The target is a DNA primase/polymerase bifunctional N-terminal domain-containing protein, with the sequence: MLYHISRTRCEVCGTYLGAAQAHGGSSRRYCSPACKQRAYRDRRAIPSELKTLHRWARADGKRPIQPSGLPASTTDPSTWSDYRDVQSGTGDGMGIMLGDGLACYDLDHCLGTDRLLELLGRVKEPVIWSEISMSGDGLHIFVRSTAPSYKRGGVEYYSHGRFIRMTGRRYRI

The starting binder is a nanobody, with the sequence: QVQLQESGGGLVQPGGSLRLSCAASGSLSDDGLIGWYRQPPGKQREWVATILMDGFTAYADSVKGRFAISRDNAKNTVYLQMNDLKPEDTAVYYCNAIVGRTQSWGQGTQVTVSS

Here is the predicted structure of the unmutated complex.
């Protein structure tokens, strides 16, 4: 009878958890509160798929700038930075340059509206990351796509030549 | 589907305070977001505040500094503390939960601010 008891390991650190055990009626996924909290933060973090790109810039509002304060151009990669280089510097935040398969839906004032489901339904591509925009009631939905940019029917979709100010405020789609 | 029940509305004088509660029943994912919206008399529903499951909060400009959204994960409940209330805050307040592509609304609770 014991040979089918699942032997589980902590999803974060790999520590053996032994036979299935429950506190509050749930299967245990983590060896400690610390590992549970780390897993939660990791699921909310900007994915490494984006962090490894050389497409980053500091931001002054929605305007891209280099960490030095010099302007960054949405069409000149020599003005772009790595993720680690935009964690500090001039401006009030950071963002990412679209292109080369990185696209974004920019959905303004959609949360809590009758249009939310309609707008989300137009997102057909694989989603890389989605977050709440600076306003608090809109969305940036990053997708893998090379389809041309368009602005139609209340949807803004960009696939190149555009800087998206990021917030890091994960929205799960 | 998540079911939401608002409570805590009532009549209050200008400058007063109320705390609204939004109790969630059913399953919320770790990635859900809870928001408060309000519908003033004769007007469209408007966004008030949002809280993410990680504790991040955002507010409409009209309520910044006066309202505070918070949550109690043990009770599966989100609160809206409303301070320095004004007559223009009079509205039916709705709780909203968004989990992926699913959006759920509560039934609403009336807040009336009158002198």
């Amino acid at each position: 009878m014991l040979y089918h008891i699942s032997r589980t390991r902590c999803e974060v650190c790999g520590t053996y958890l032994g036979a299935a055990q429950a506190h509050g009626g749930s299967s245990r996924r983590y060896c400690s509160p610390a590992c549970k909290q780390r897993a939660y933060r990791d699921r909310r973090a900007i994915p490494s798929e984006l962090k490894t790109l050389h497409r980053w810039a500091r931001a002054d509002g929605k305007r891209p700038i280099q960490p030095s304060g010099l302007p960054a151009s949405t069409t000149d990669p020599s003005t772009w930075s790595d993720y680690r280089d935009v964690q500090s510097g001039t401006g009030d935040g950071m963002g990412i340059m679209l292109g080369d398969g990185l696209a974004c839906y920019d959905l303004d004032h959609c949360l809590g509206t009758d249009r939310l489901l309609e707008l989300l339904g137009r997102v057909k591509e694989p989603v890389i990351w989605s977050e709440i925009s600076m306003s608090g009631d809109g969305l940036h939905i990053f997708v893998r796509s090379t389809a041309p940019s368009y602005k139609r029917g209340g949807v803004e979709y960009y696939s190149h030549g555009r800087f998206i100010r990021m917030t890091g405020r994960r929205y799960r789609i | 589907q998540v079911q939401l029940q608002e409570s805590g509305g009532g009549l209050v004088q200008p400058g007063g305070s109320l705390r609204l509660s939004c109790a969630a029943s059913g399953s919320l994912s770790d990635d859900g977001l809870i928001g408060w919206y309000r519908q003033p008399p004769g007007k469209q529903r408007e966004w008030v505040a949002t809280i993410l499951m990680d504790g991040f909060t955002a507010y409409a400009d009209s309520v910044k500094g006066r309202f505070a959204i918070s949550r109690d994960n043990a009770k599966n409940t989100v609160y809206l503390q409303m301070n320095d209330l004004k007559p223009e805050d009079t509205a039916v307040y709705y709780c909203n939960a968004i989990v992926g592509r699913t959006q759920s609304w509560g039934q609403g609770t009336q807040v009336t601010v009158s002198s």

Residues are numbered sequentially along each chain, not by an antibody scheme. Every structure and change in binding here comes from computation rather than measurement.

The target site has a basic side, where Y40, R43 and R44 on a helix join loop residues R169 and R172. It also offers nonpolar surface at L116, L120, I132, Y171 and I173, and loop backbone around G112 and G136.

In the binder's CDR1, D30 and D31 form salt bridges with target arginines. CDR2 lies against target Y40, I132 and R169, while CDR3 hydrogen-bonds to target Y171 and R172 and reaches the helical leucines. Framework residues Y37, W47 and W105 cover the target's glycine-containing loops. Each mutant is compared with the parent sequence, meaning the best design so far.

We begin with R101->Y in CDR3. In simulations of the complex, this mutant is predicted to bind more favorably than the parent sequence. The arginine's hydrogen bond to the backbone of target L120 is lost, but the tyrosine still rests against L120 and I173 and also reaches L117. An aromatic ring plausibly suits this nonpolar patch. Elsewhere, binder T50 gains a hydrogen bond and D30 loses one. We carry Y101 forward.

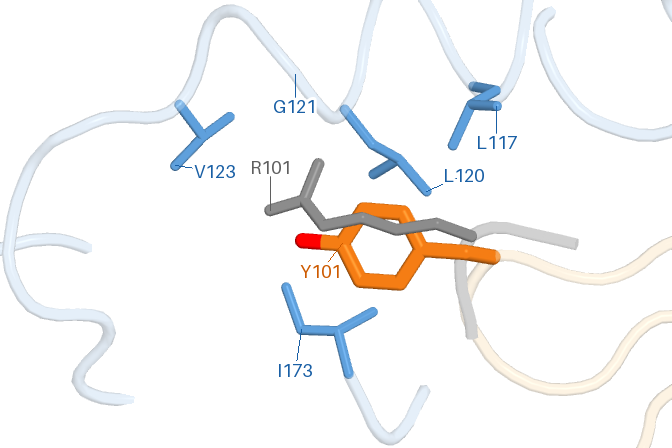
R101->Y is shown with target L117, L120 and I173, with the old side chain gray, the new one orange and the target's residues blue. Only one of the repeated predictions is pictured each time, with dashes for its possible hydrogen bonds; the text counts only contacts that most of the models share.

Next the binder is changed by A58->S in CDR2, and the predicted result is weaker binding. Alanine only grazes target S135 and G136, and serine grazes just G136. However, the whole binder shifts: D30 loses its salt bridge to target R43, and M53 and D54 no longer nestle against target Y40. Even a marginal position can apparently affect distant contacts. We keep A58.

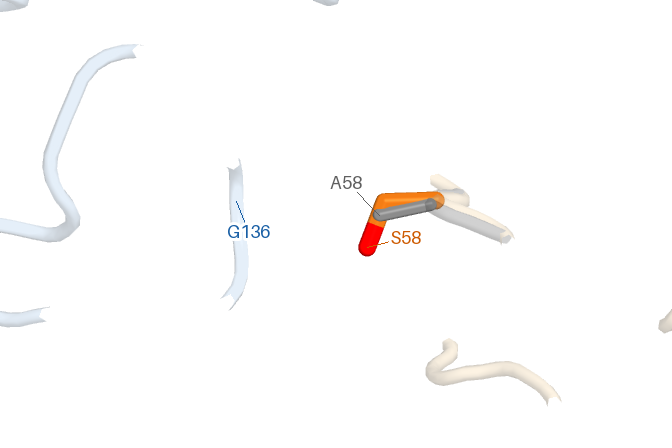
A58->S is shown beside target G136, with the old binder superimposed on the new pose.

Following S27->T/L33->W/D54->Y/F56->L, the modelled complex shows greatly impaired binding. In the parent sequence, S27 has no lasting contact, L33 touches target I132 and Y171, D54 meets target Y40, and F56 lies on target R169. The mutant cannot be placed reliably, so crowding by the new tryptophan or tyrosine is only a guess. We discard it.

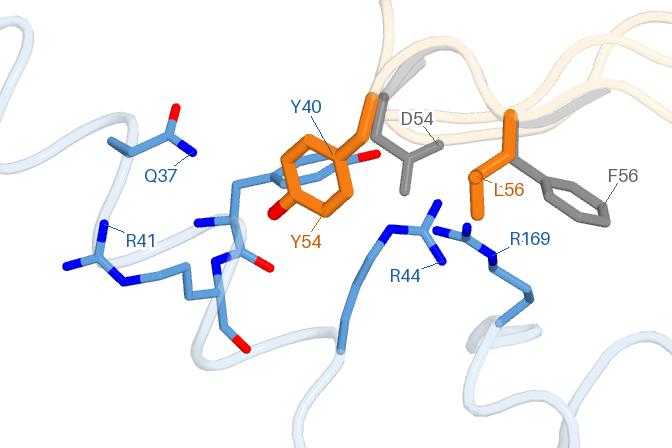
D54->Y and F56->L are overlaid on the parent's pose near target Y40, R44 and R169.

The T50->L/V99->I mutant is computed to bind far less favorably than the parent sequence. Leucine cannot make the side-chain hydrogen bond that T50, in CDR2, offers the backbone of target G136, while V99 in CDR3 has no stable contact to lose. With no trustworthy model of the complex, the cause stays open, and the parent sequence stands.

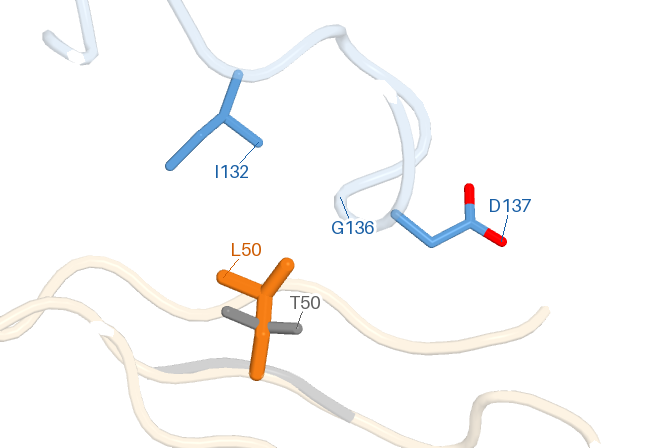
T50->L is overlaid on the parent's pose near target I132, G136 and D137.

We then apply M53->Y/F56->D/I98->A/Y101->R, and the prediction is stronger binding. In CDR2, Y53 keeps methionine's contact with target Y40 and adds packing and a hydrogen bond to K36. D56 forms a salt bridge with target R169, where phenylalanine only leaned on it, and binder D31 gains a bridge to target R43.

In CDR3, A98 retains target Y171 but gives up L111, and the restored R101 retains target L117 and L120 but gives up I173. The new polar pairings may outweigh the lost packing, though no substitution can be credited alone. All four enter the parent sequence.

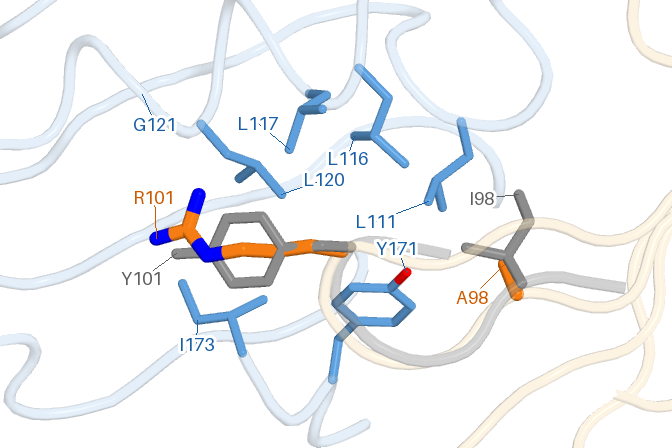
Y101->R and I98->A are shown with target L111, L117, L120, Y171 and I173.

After G32->A/Y53->L/D56->F/A98->I, predicted binding falls sharply, and no dependable pose emerges. The substitutions remove the groups that bond to target K36 and R169, enlarge the residue facing target Y171, and replace a CDR1 glycine that has no regular contact. Any of these could contribute, and we keep none.

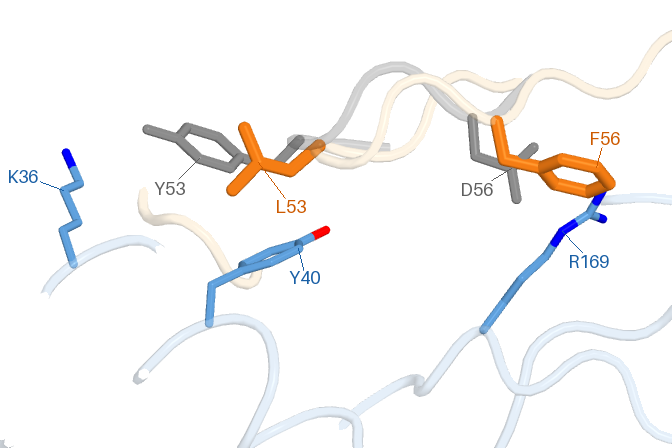
D56->F and Y53->L are overlaid on the parent's pose near target K36, Y40 and R169.

The D31->E/L52->V mutant is predicted to bind less favorably than the parent sequence. D31 bridges target R43 and R172, whereas the longer glutamate holds only R172. The shorter V52 leaves target R169 and merely brushes I132. The bonds from binder Y53 to target K36 and from binder D56 to target R169 also vanish. Conservative substitutions preserve chemistry but can still disturb geometry, and we pass over this pair.

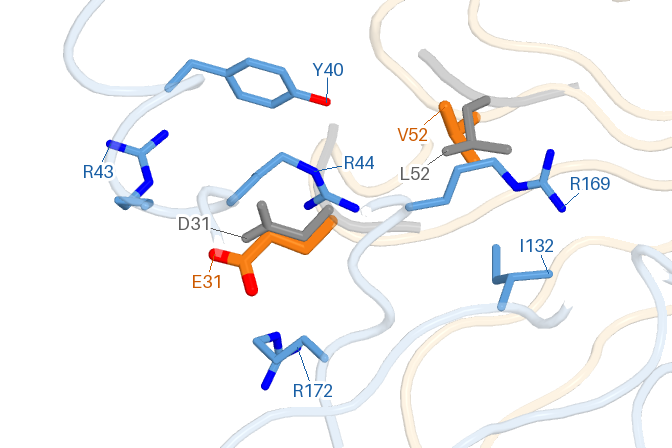
D31->E and L52->V are shown with target R43, I132, R169 and R172.

The binder is next changed by D30->Q/G100->F, and a large loss of binding is predicted. Glutamine lacks the charge that pairs D30 with target R43. G100 hydrogen-bonds through its backbone to target Y171 and R172, a close approach that a bulky ring might disrupt. The mutant's placement is too uncertain to check this, and it is dropped.

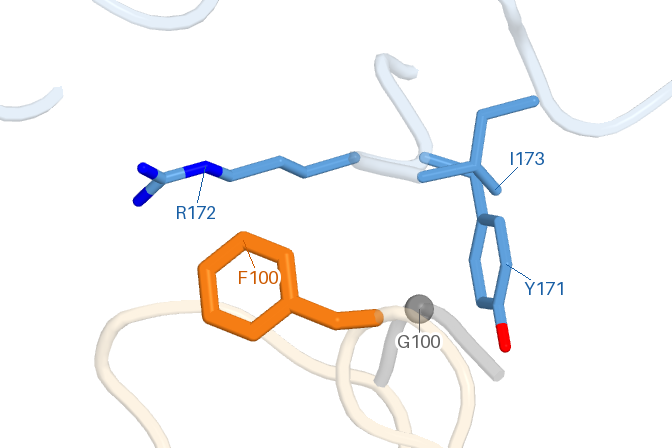
G100->F is overlaid on the parent's pose near target Y171, R172 and I173.

Following D30->S/L52->W, modelled binding is much poorer. Again the charge facing target R43 is removed, and tryptophan may be too large for leucine's place against target R169. No reliable structure separates these explanations, so we move on with the same parent sequence.

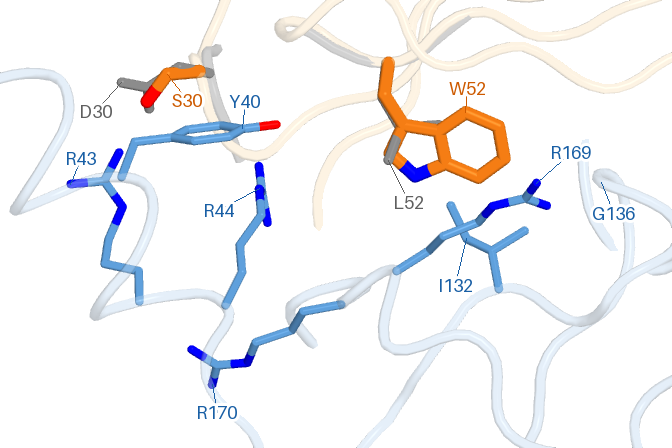
L52->W and D30->S are overlaid on the parent's pose near target Y40, R43, I132 and R169.

The G32->L/L52->V mutant is predicted to bind about as favorably as the parent sequence. Position 32 makes no lasting target contact as either glycine or leucine, and V52 again trades target R169 for a faint touch on I132. Binder D31 loses its bridge to target R43, and Y53 its hydrogen bond to target K36. New packing of binder L33 on target L111 and binder V99 on target R172 may compensate. The parent sequence stays.

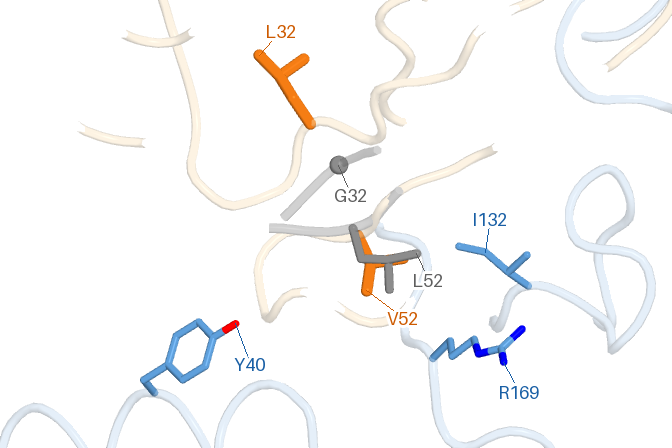
L52->V and G32->L are shown with target Y40, I132 and R169.

We now introduce Y53->L/D56->Y/V99->L/G100->R, and computed binding weakens. L53 keeps target Y40 but loses K36, Y56 exchanges the salt bridge to target R169 for simple packing, and position 99 remains marginal. R100 preserves the backbone hydrogen bonds but sets a positive charge against target R172. A poorer charge match is a reasonable inference, and we discard the set.

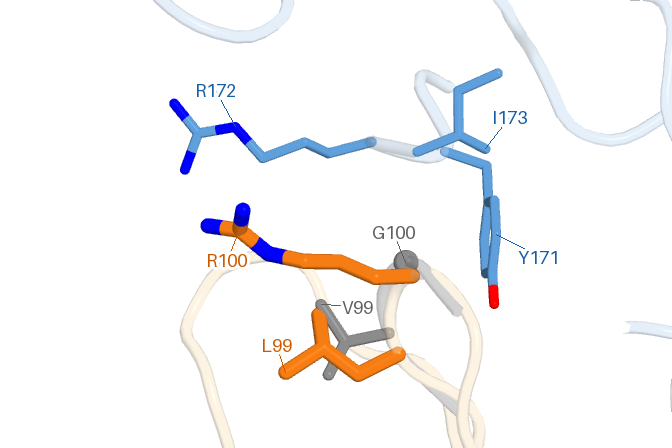
G100->R and V99->L are shown with target Y171, R172 and I173.

With Y53->L/A98->V, the modelled complex shows severely impaired binding, and its arrangement is uncertain. Leucine cannot hydrogen-bond to target K36 as Y53 does, and valine adds branching where A98 meets target Y171. Neither substitution is tested alone, so the blame cannot be divided. Both are dropped.

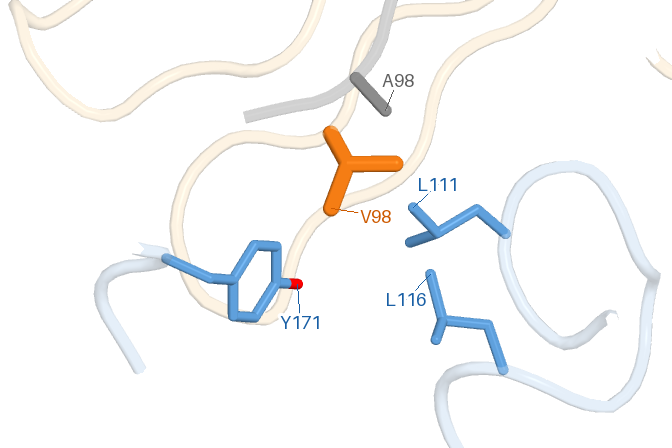
A98->V is shown with target L111, L116 and Y171.

The D31->Y/G32->F mutant is computed to bind far less favorably than the parent sequence and finds no convincing pose. Position 31 can no longer supply salt bridges to target R43 and R172, and adjacent aromatic rings might also reshape CDR1. We retain the aspartate and glycine.

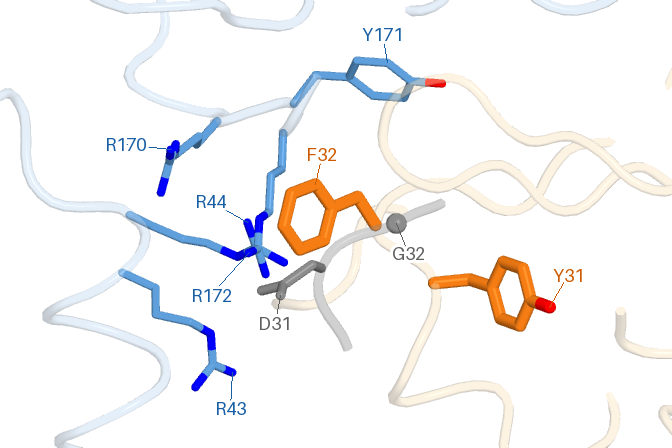
D31->Y and G32->F are overlaid on the parent's pose near target R43, R44, R170 and R172.

The next substitution is D54->S, and the expected consequence is weaker binding. Serine still touches target Y40, but the backbone hydrogen bond to it is gone, as is the bridge from binder D56 to target R169. D54 may therefore help position its neighbors in CDR2, and it stays.

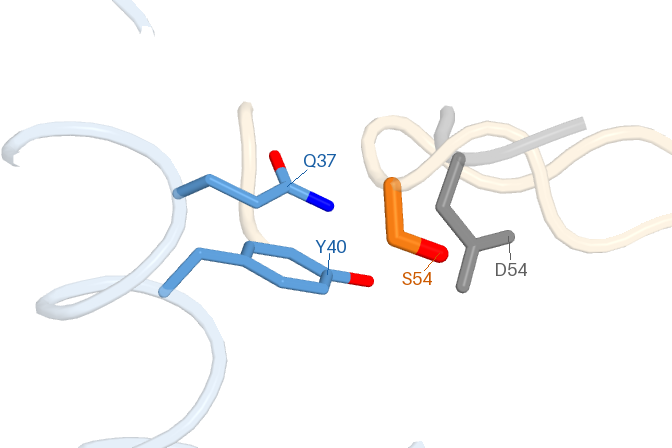
D54->S is shown with target Q37 and Y40.

Following L33->V/T57->V, the modelled complex shows improved binding. V33 in CDR1 touches target I132 and Y171 just as leucine does, and position 57 in CDR2 only skims target R169 before and after. The contacts do not explain the gain. Both valines join the parent sequence.

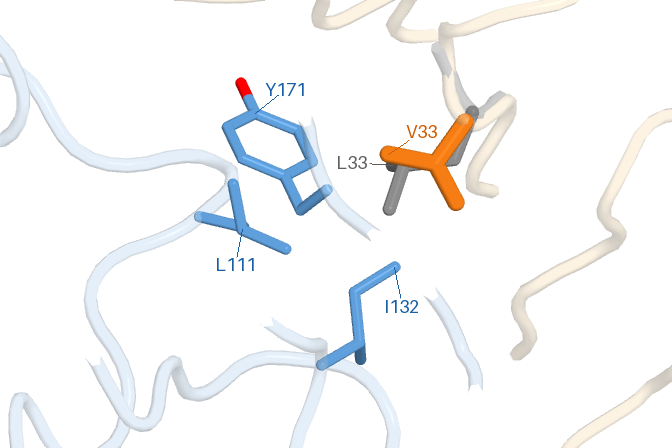
L33->V is shown with target L111, I132 and Y171.

We return to T50->L/V99->I, which is now computed to bind more favorably than the parent sequence. L50 gives up the hydrogen bond to target G136 but stays against it and reaches the nonpolar I132. I99 settles against target R172, where valine only grazed Y171. This added packing may account for the gain.

The same pair fared very badly in a parent sequence that differed at positions 33, 53, 56, 57, 98 and 101, so its effect depends on the surrounding sequence. This time we carry it forward.

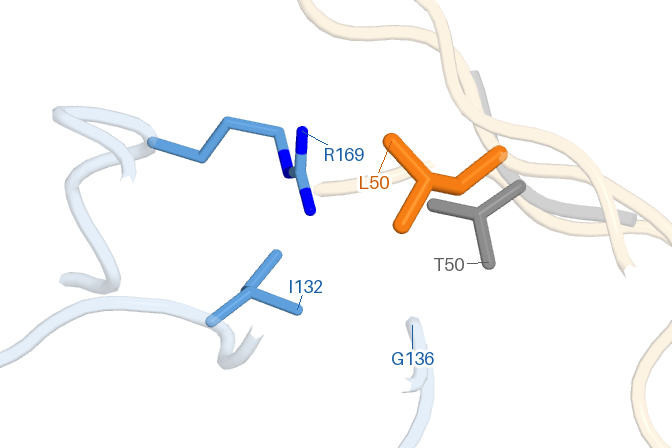
T50->L is shown with target I132, G136 and R169.

The binder is then changed by G100->V, and predicted binding drops steeply. Valine adds packing on target R172 and I173 and keeps the hydrogen bond to Y171, but loses the backbone-to-backbone bond with R172. Binder D54 and D56, which by now both bridge to target R44, lose those pairings while binder D31 gains one. A branched side chain may distort the backbone fit, so we keep glycine.

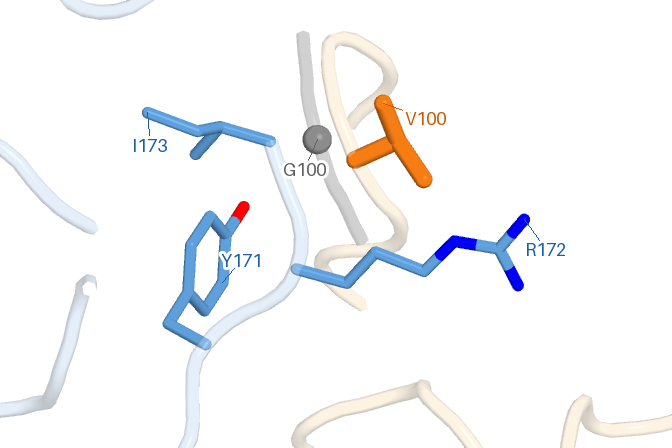
G100->V is shown with target Y171, R172 and I173.

After L52->D, the modelled complex shows greatly weakened binding. Leucine's packing on target R169 gives way to a salt bridge with R44, and binder D30 gains one with target R43. However, binder D54 and D56 both lose target R44. The extra acid probably competes for an arginine that already has partners, and L52 stays.

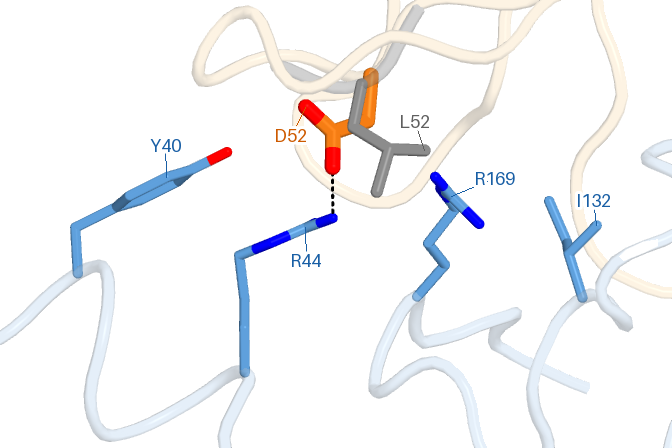
L52->D is shown with target Y40, R44, I132 and R169.

The best design overall carries L33->V/T50->L/M53->Y/F56->D/T57->V/I98->A/V99->I. It is predicted to bind far better than the starting nanobody, with a confidently modelled interface.

Its sequence is: QVQLQESGGGLVQPGGSLRLSCAASGSLSDDGVIGWYRQPPGKQREWVALILYDGDVAYADSVKGRFAISRDNAKNTVYLQMNDLKPEDTAVYYCNAAIGRTQSWGQGTQVTVSS

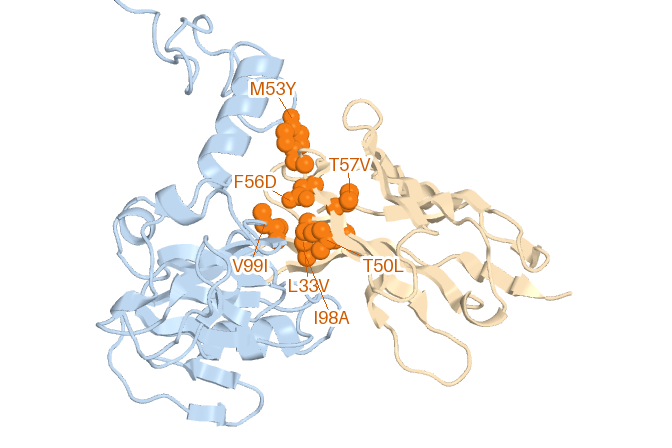
The whole final complex is shown with the target pale blue, the binder pale orange and the side chains that differ from the start as orange spheres.

Against this target, the predictions favor well-placed acids on the basic side. Binder D31 pairs with target R43, R170 and R172, binder D54 and D56 with target R44, and binder D30 with target K36. Beside them, the aromatic Y53 lies against target K36 and Y40.

They also favor small to medium nonpolar side chains at binder positions 33, 50, 52, 98 and 99, facing target I132, R169, Y171 and R172, though most of these were selected in combination. Glycine is preferred at binder position 100, whose backbone bonds to the target. Binder R101 and Q103 cover the target's helical leucines, and the untested framework aromatics Y37, W47 and W105 cover its loops.

The predictions argue against valine at binder position 100, an extra acid at 52, and serine at 54 or 58. Less directly, they discourage removing the CDR1 acids, placing large rings at 33, 52 or 100, and putting a positive charge beside target R172. A combination disfavored in one parent sequence can still deserve another try once the surrounding residues change.